The target was a core-binding (CB) domain-containing protein from Bacillaceae.

Target sequence: MNFTDYLINVKNLNEVKASQYNHRLSTLKKYRIYNNEKVLSIHMLKRIKSLSKDTTKQYLRTINYHIEFLNDHNRM

Starting antibody Fv, each chain numbered sequentially: VH: QVQLVQSGAEVKKPGASVKVSCKASGYGFTDSIFHWVRQAPGQGLEWMGRIDLFRDTTKYAPRLQDRVTMTRDTSTSTVYMELSSLRSEDTAVYYCARLDPDNHDYWGQGTTVTVSS VL: DVVMTQSPLSLPVTLGQPASISCKSSQSLLDGEGDSLLNWFQQRPGQSPRRLIYEASNRDSGVPDRFSGSGSGTDFTLKISRVEAEDVGVYYCMQYRHDPFTFGQGTRLEIK

Predicted structure:
């Protein structure tokens, strides 16, 4: 099970919404804010706020979902 | 700024195929989902399907699934919609759209396809 | 397929007055986050559609604040607080919770 499948099947999101979370995850990795850490940090929070004022909540949720995915499924 | 420019109008005979192009400019092409929507004269909007360029997947409306194909050419930032076995009821304006829930939508200008004998 | 039912289908409005358009779905549009996956689009005469509202209530970038969306689950409303001449066109709701995605029939807004 990959992250997209987790979002669709476990979090009950549709493919379009799951794809947008993957886009946000890609952006977080591009800017080196998040790199598959299994714990959210205050440093990540500060960098997300400076990245996007209007979508901070969506980026935080993206990281939290990915952390859940990694912790619940070991290695996907 | 993202901009979508579609290919020009087409006139086709029943049984032929049409391939409409949608060229994207701006950022984020390979991270996007593109939708195709058509509108018959005087009628409402009909969703035809989508191509997810990030996941490299397609989904088609069941009514059209046997006749529609959506593809991409990343080197030209272009998505395509091909509709085969054309009928007169396929006469419509065909739109491509990129619907980004974080920003705003982008629509092509529309491509008129006329199917007549 | 999820059936989207709009009412009214024709909406004549006096300039400066409010307008309200209803959209009802045959199935719940709620997802696992509690968001209702419903768009509202505007199509001005001779133009491509433009999204006004996403997730039932979020105004798209550049959309005037006189437009607002409300509702959850199956019952949705688009409101225009004061209709202007540029608001003439057809308004569509679209659900994107379930495949295939489906539109309402459209509501034609006209100035009387």
């Amino acid at each position: 099970m990959n992250f997209t499948d987790y979002l669709i099947n476990v979090k009950n999101l549709n493919e379009v919404k799951a794809s947008q979370y993957n886009h946000r995850l890609s952006t977080l990795k591009k800017y080196r804010i998040y790199n598959n850490e299994k714990v959210l940090s205050i440093h990540m929070l500060k960098r997300i706020k400076s990245l996007s004022k209007d979508t901070t909540k969506q980026y935080l949720r993206t990281i939290n979902y990915h952390i859940e995915f990694l912790n619940d499924h070991n290695r996907m | 700024q993202v901009q979508l420019v579609q290919s020009g109008a087409e006139v086709k005979k029943p049984g032929a195929s049409v391939k409409v192009s949608c060229k994207a400019s701006g950022y984020g092409f390979t991270d996007s989902i593109f939708h195709w929507v058509r509108q018959a004269p005087g009628q409402g909007l009909e969703w035809m399907g989508r191509i997810d360029l990030f996941r490299d997947t397609t989904k088609y409306a069941p009514r059209l699934q046997d006749r529609v194909t959506m593809t991409r050419d990343t080197s030209t930032s272009t998505v395509y919609m091909e509709l085969s076995s054309l009928r007169s009821e396929d006469t419509a304006v065909y739109y491509c759209a990129r619907l980004d829930p974080d920003n705003h939508d982008y629509w092509g200008q529309g491509t008129t396809v006329t199917v007549s004998s | 397929d999820v059936v989207m039912t709009q009412s009214p289908l024709s909406l004549p409005v006096t300039l400066g007055q409010p307008a309200s358009i209803s959209c009802k779905s045959s199935q719940s549009l709620l997802d696992g986050e509690g968001d209702s996956l419903l768009n509202w689009f505007q199509q001005r005469p001779g133009q491509s559609p433009r999204r006004l509202i996403y997730e039932a209530s979020n105004r798209d970038s550049g959309v005037p604040d006189r437009f607002s969306g409300s509702g959850s689950g199956t019952d949705f409303t688009l409101k225009i607080s004061r209709v202007e001449a540029e608001d003439v066109g057809v308004y569509y709701c679209m659900q994107y919770r379930h495949d295939p995605f489906t539109f309402g029939q459209g509501t034609r807004l006209e100035i009387k």

All structures and outcomes here are computed predictions, untested by experiment.

In the first round, heavy-chain R50N and light-chain L37E made the predicted interaction weaker than that of the starting design, which remained the baseline. Heavy-chain R50 had formed a salt bridge with target E15 and packed against V16; asparagine offered only a hydrogen bond to E15. The new glutamate hardly reached target N14 and K17, where leucine had rested. Either loss could have mattered.

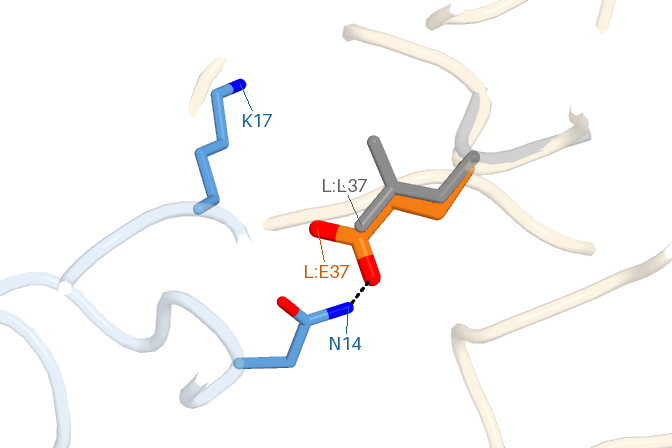
Light-chain L37E beside target N14 and K17, with the old side chain gray, the new one orange and target residues blue. Here and below, any dashes link polar atoms that lie close in one sampled model; the description keeps to bonds found in a majority of the models.

Between the baseline and a variant carrying heavy-chain L99N and light-chain E33R, the better predicted binder was the baseline. Light-chain E33 had formed salt bridges with target K17 and R61 and hydrogen bonds with Y21 and Y65. Arginine lost all of these and put positive charge beside the basic pair, a likely source of repulsion. The heavy-chain mutation removed only a glancing contact with target Q20.

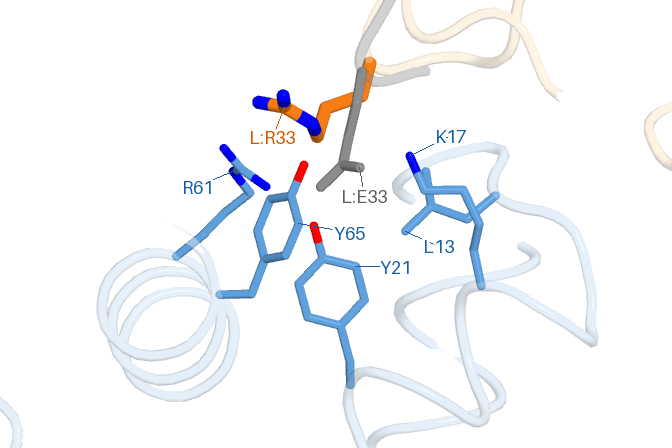
Light-chain E33R among target L13, K17, Y21, R61 and Y65.

Modelling heavy-chain H35I with R50Y suggested essentially unchanged binding, and neither was kept. Tyrosine replaced the salt bridge to target E15 with a hydrogen bond, while heavy-chain position 35 made no steady contact in either form. New contacts elsewhere, including heavy-chain D102 with target Y59, may have offset the losses.

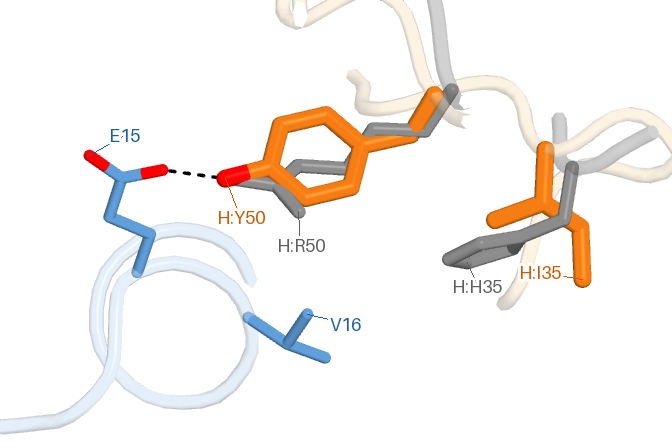
Heavy-chain R50Y and H35I with target E15 and V16.

Light-chain D31E, D35G and Y96L left the antibody a far weaker predicted binder. In the baseline, both aspartates paired with target K17, and the tyrosine's backbone hydrogen-bonded to target N14. The variant could not be placed reliably, so disruption of the acidic cluster around K17 was only a plausible explanation.

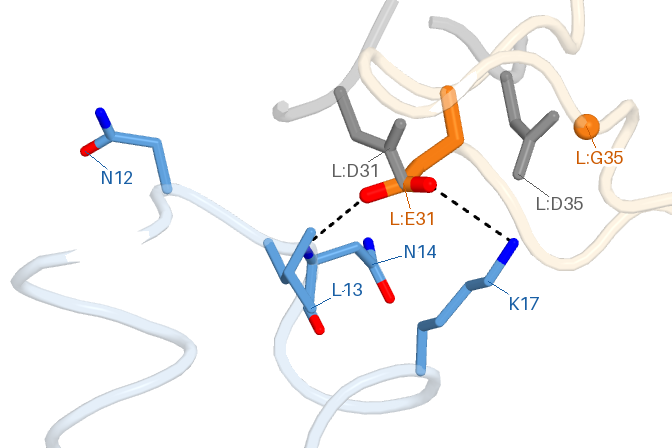
Light-chain D31E and D35G with target N12, L13, N14 and K17.

With heavy-chain R50I and light-chain G32L and E55Y, predicted binding held steady, and the baseline stood. Salt bridges to target E15 and K17 and a backbone hydrogen bond to N12 gave way to packing against the same residues. The tyrosine also hydrogen-bonded to target Q20 and R24, perhaps helping to balance the exchange.

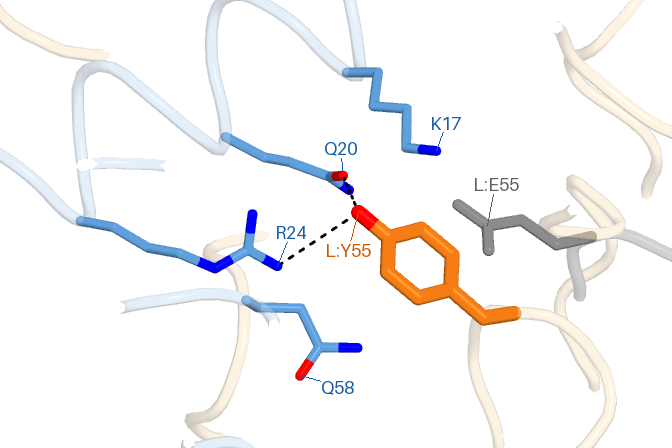
Light-chain E55Y with target K17, Q20, R24 and Q58.

After light-chain D31Y and F101G, modelled binding moved downward. The aspartate's salt bridge to target K17 vanished, and tyrosine lay against N14 and E15 instead. Glycine could not replace the phenylalanine's packing on target V16. The antibody also adopted a different pose, making the two effects hard to separate.

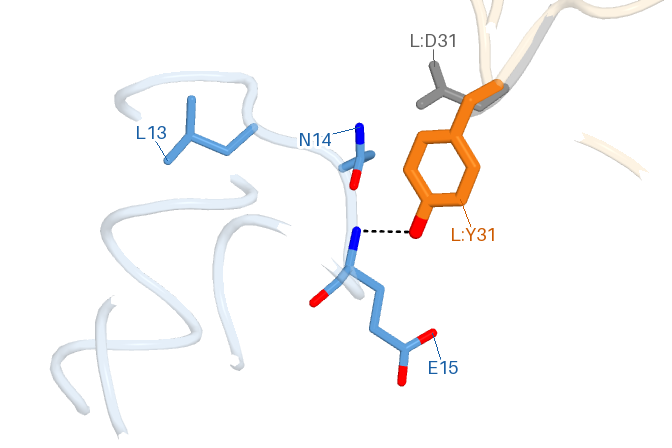
Light-chain D31Y with target L13, N14 and E15, the old binder laid onto the new pose.

In the seventh round, heavy-chain L99Q and light-chain E33D made the predicted interaction stronger, and both entered the baseline. The shorter acid preserved the salt bridges to target K17 and R61 and the hydrogen bonds to Y21 and Y65, while its packing shifted from those tyrosines to R61. Glutamine only grazed target V16 and Q20, and light-chain Y96 gained packing against V16. These small changes did not clearly explain the gain.

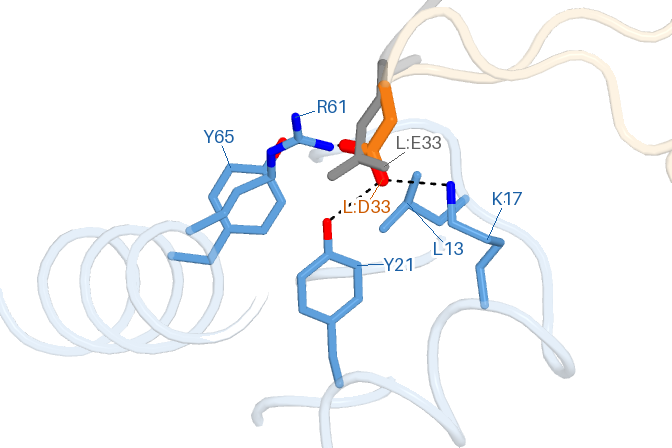
Light-chain E33D among target L13, K17, Y21, R61 and Y65.

When heavy-chain I33H and light-chain G32D and R97Q were compared with this new baseline, the prediction favored the baseline. Histidine lost the isoleucine's packing on target S19, and glutamine lost the arginine's hydrogen bond to target N12. Aspartate still bonded to N12, but without glycine's backbone-to-backbone link. The fit had probably loosened in more than one place.

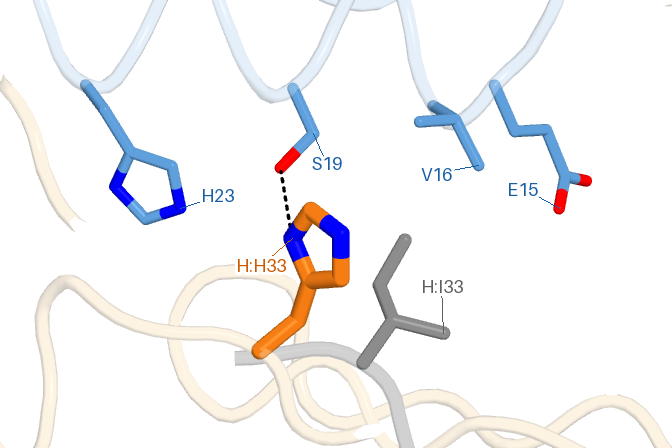
Heavy-chain I33H with target E15, V16, S19 and H23.

Calculations on heavy-chain T57W with light-chain D31E suggested poorer binding. Tryptophan packed against target E15, which threonine had scarcely reached. The longer acid, however, exchanged a salt bridge with target K17 for a hydrogen bond to the backbone of N14, and light-chain D33 lost its bond to target Y65. Conserving a charge had apparently not conserved its placement.

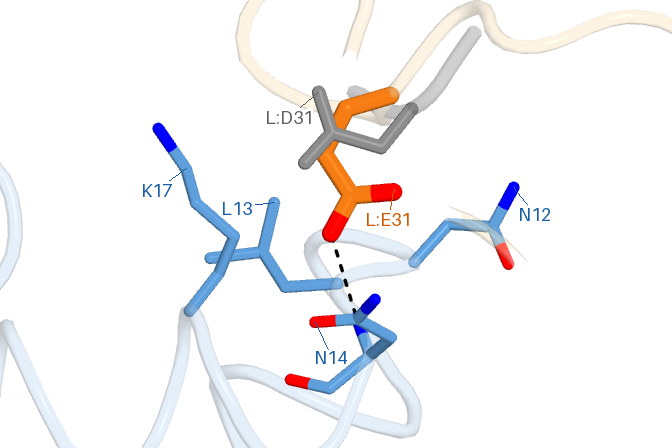
Light-chain D31E with target N12, L13, N14 and K17.

Light-chain D33E, a reversion, left the antibody about as good a predicted binder, so aspartate stayed. Both acids made the same salt bridges and hydrogen bonds. Their near equivalence pointed to heavy-chain L99Q as the likelier source of the seventh round's gain, despite its sparse contacts.

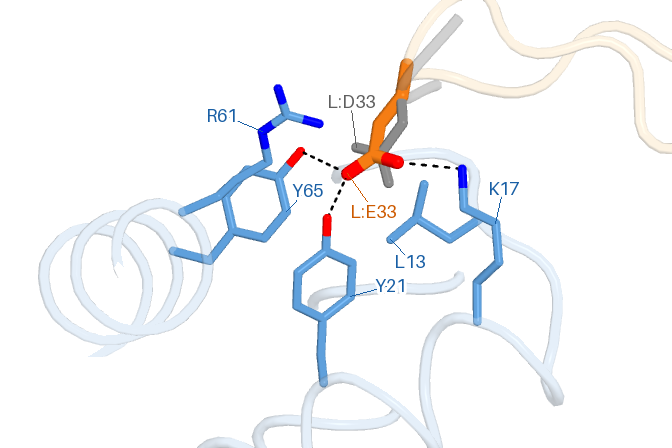
Light-chain D33E among target L13, K17, Y21, R61 and Y65.

With light-chain D33N, predicted binding weakened. Asparagine, similar in size to aspartate but neutral, kept the hydrogen bonds to target Y21 and Y65 and lost the salt bridges to K17 and R61. Together with the glutamate and arginine results, this implied that negative charge mattered more here than length.

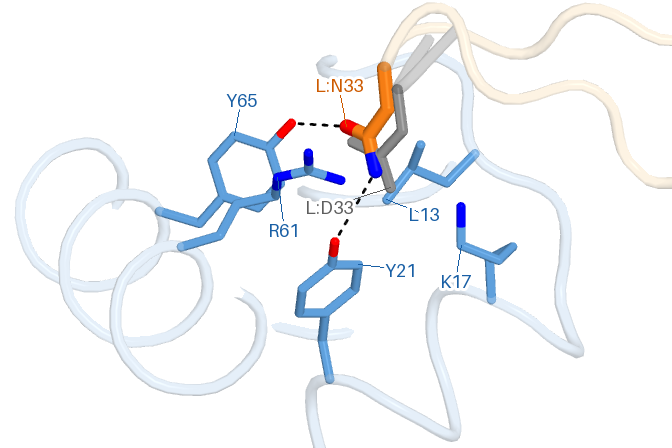
Light-chain D33N among target L13, K17, Y21, R61 and Y65.

After heavy-chain P101S and light-chain D31F, modelled binding fell sharply. Proline had only brushed target H23, whereas aspartate had packed on target L13 and paired with K17. Phenylalanine cannot form that salt bridge, but no dependable pose emerged to show which mutation was responsible.

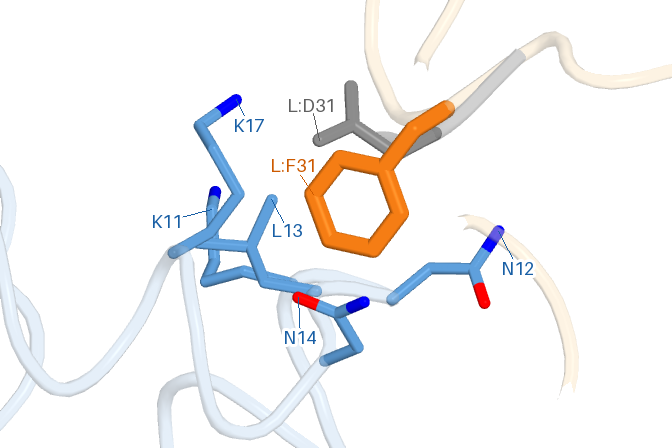
Light-chain D31F with target K11, N12, L13, N14 and K17, the variant laid onto the earlier design's pose.

Light-chain Y96N made the predicted interaction stronger and was carried forward. Its backbone hydrogen bond to target N14 survived, although the ring's packing on V16 was lost. Elsewhere, heavy-chain K59 gained a salt bridge to target E15, and heavy-chain D31 and R55 packed against target H23 and S19, respectively. The smaller side chain may have let the heavy chain settle more favorably.

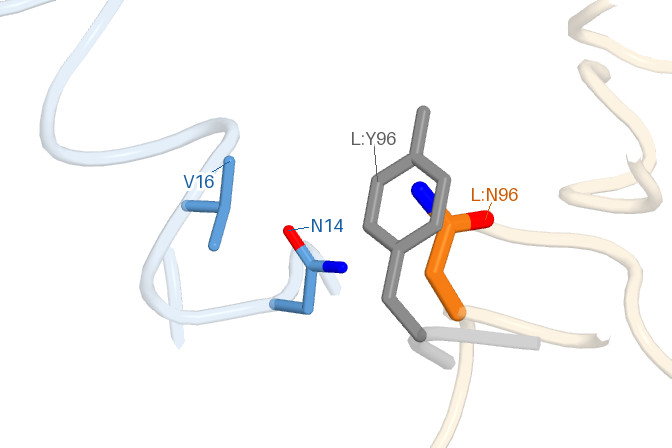
Light-chain Y96N with target N14 and V16.

Of the updated baseline and its heavy-chain F54H variant, the baseline was expected to bind better. Phenylalanine had lain against both target N22 and H23, while histidine kept only H23. The smaller, more polar ring probably covered this stretch of helix less well.

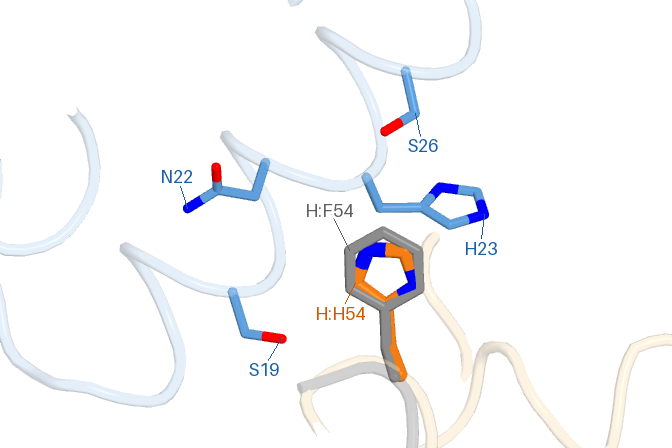
Heavy-chain F54H with target S19, N22, H23 and S26.

Modelling heavy-chain I33N and D52A with light-chain N96D suggested poorer binding. Asparagine gave up the isoleucine's hydrophobic contact with target V16, and alanine, now against target E15, lost the aspartate's hydrogen bond to S19. Light-chain position 96 kept its backbone bond to target N14. The heavy-chain losses offered a plausible cause, though the added light-chain charge could not be excluded.

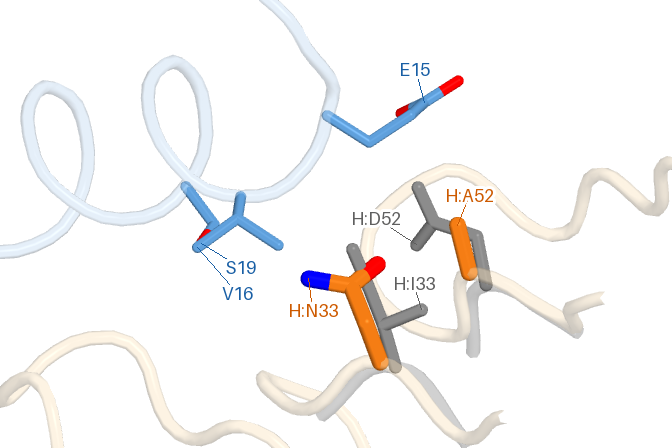
Heavy-chain I33N and D52A with target E15, V16 and S19, the old binder laid onto the new pose.

With heavy-chain I33M and F54Q and light-chain D31N, predicted binding weakened. Methionine maintained the packing on target V16, while glutamine hydrogen-bonded to target H23 but lost contact with N22. Neutral asparagine gave up the salt bridge to target K17. Both losses echoed earlier rounds, and either may have contributed.

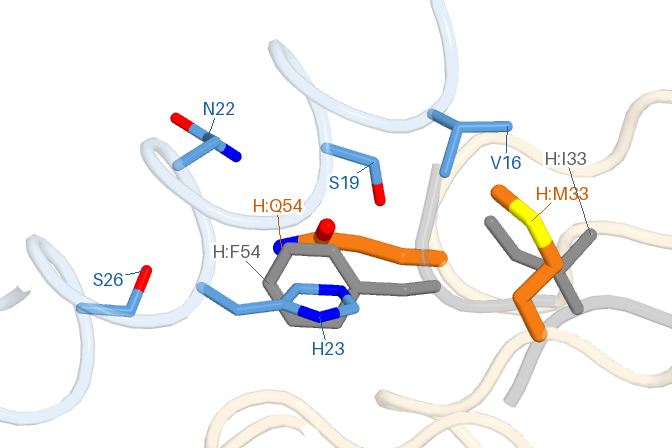
Heavy-chain F54Q and I33M with target V16, S19, N22, H23 and S26.

After heavy-chain R55M, P101F and D105L, modelled binding moved upward, and all three joined the baseline. Methionine kept the arginine's packing on target S19 and added N22. Phenylalanine spread across target S19, Q20 and H23, where proline had met only H23, and heavy-chain F54 now reached target S26. Heavy-chain position 105 made no steady contact before or after. Broader coverage of the helix probably helped, but no single mutation could be credited.

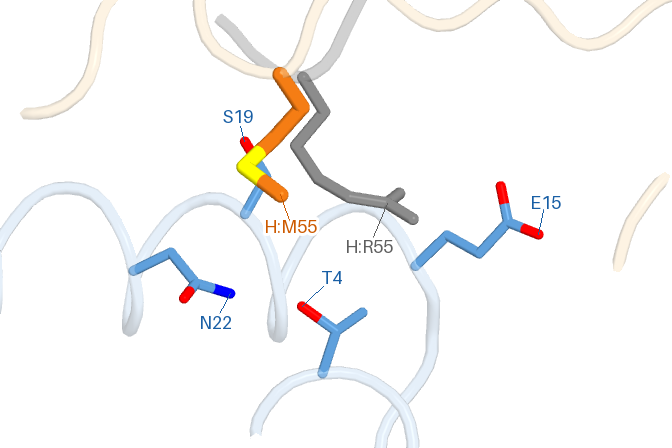
Heavy-chain R55M with target T4, E15, S19 and N22.

Heavy-chain D52H and light-chain D35E made the predicted interaction far weaker and were discarded. Histidine still hydrogen-bonded to target S19, and glutamate kept the salt bridge to target K17 while adding one to R61. However, heavy-chain F54 and M55 both lost their packing on target N22, and F54 also left target S26. The bulkier histidine may have displaced its loop, although the contacts did not fully explain so large a drop.

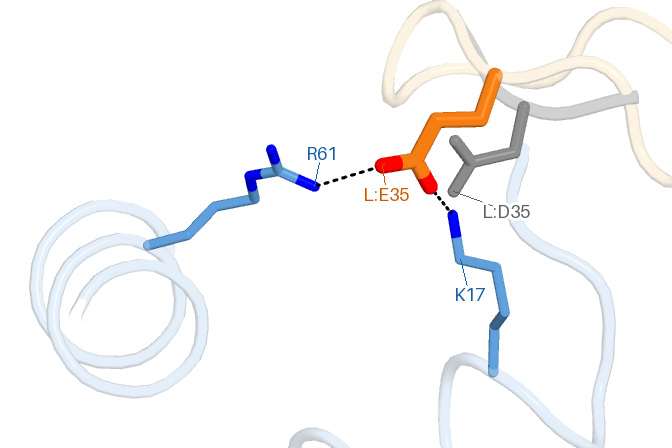
Light-chain D35E with target K17 and R61.

The best design overall thus came from the seventeenth round and carried heavy-chain R55M, L99Q, P101F and D105L with light-chain E33D and Y96N. It was predicted to bind far better than the starting antibody, through a confidently modelled interface.

Final sequence: VH: QVQLVQSGAEVKKPGASVKVSCKASGYGFTDSIFHWVRQAPGQGLEWMGRIDLFMDTTKYAPRLQDRVTMTRDTSTSTVYMELSSLRSEDTAVYYCARQDFDNHLYWGQGTTVTVSS VL: DVVMTQSPLSLPVTLGQPASISCKSSQSLLDGDGDSLLNWFQQRPGQSPRRLIYEASNRDSGVPDRFSGSGSGTDFTLKISRVEAEDVGVYYCMQNRHDPFTFGQGTRLEIK

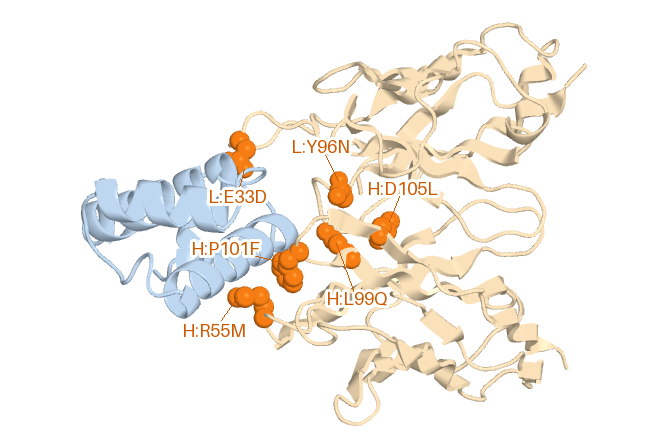
The whole final complex, with the target pale blue, the binder pale orange and side chains that differ from the start as orange spheres.

Taken together, the predictions favored an acidic first light-chain loop facing target K17 and R61. Light-chain position 33 accepted either aspartate or glutamate, each also bonding to target Y21 and Y65, whereas designs with a neutral amide or arginine there fared worse. Light-chain D31 and D35 were best left as aspartates: every variant that altered them lost predicted binding, though always alongside other mutations. Light-chain G32 and R97 supplied hydrogen bonds to target N12, and asparagine was preferred to tyrosine at light-chain position 96, whose backbone held target N14.

On the heavy chain, the predictions favored hydrophobic and aromatic side chains along the target helix from V16 to S26, supplied by heavy-chain I33, F54, M55 and F101. Heavy-chain D52 provided a compact hydrogen-bond partner for target S19, and glutamine appeared useful at heavy-chain position 99. Heavy-chain R50 and K59 paired with target E15, although R50 was replaceable in some combinations. The changes to avoid were those that neutralized or displaced the light-chain acids, put a smaller polar residue at heavy-chain position 54, or replaced heavy-chain D52.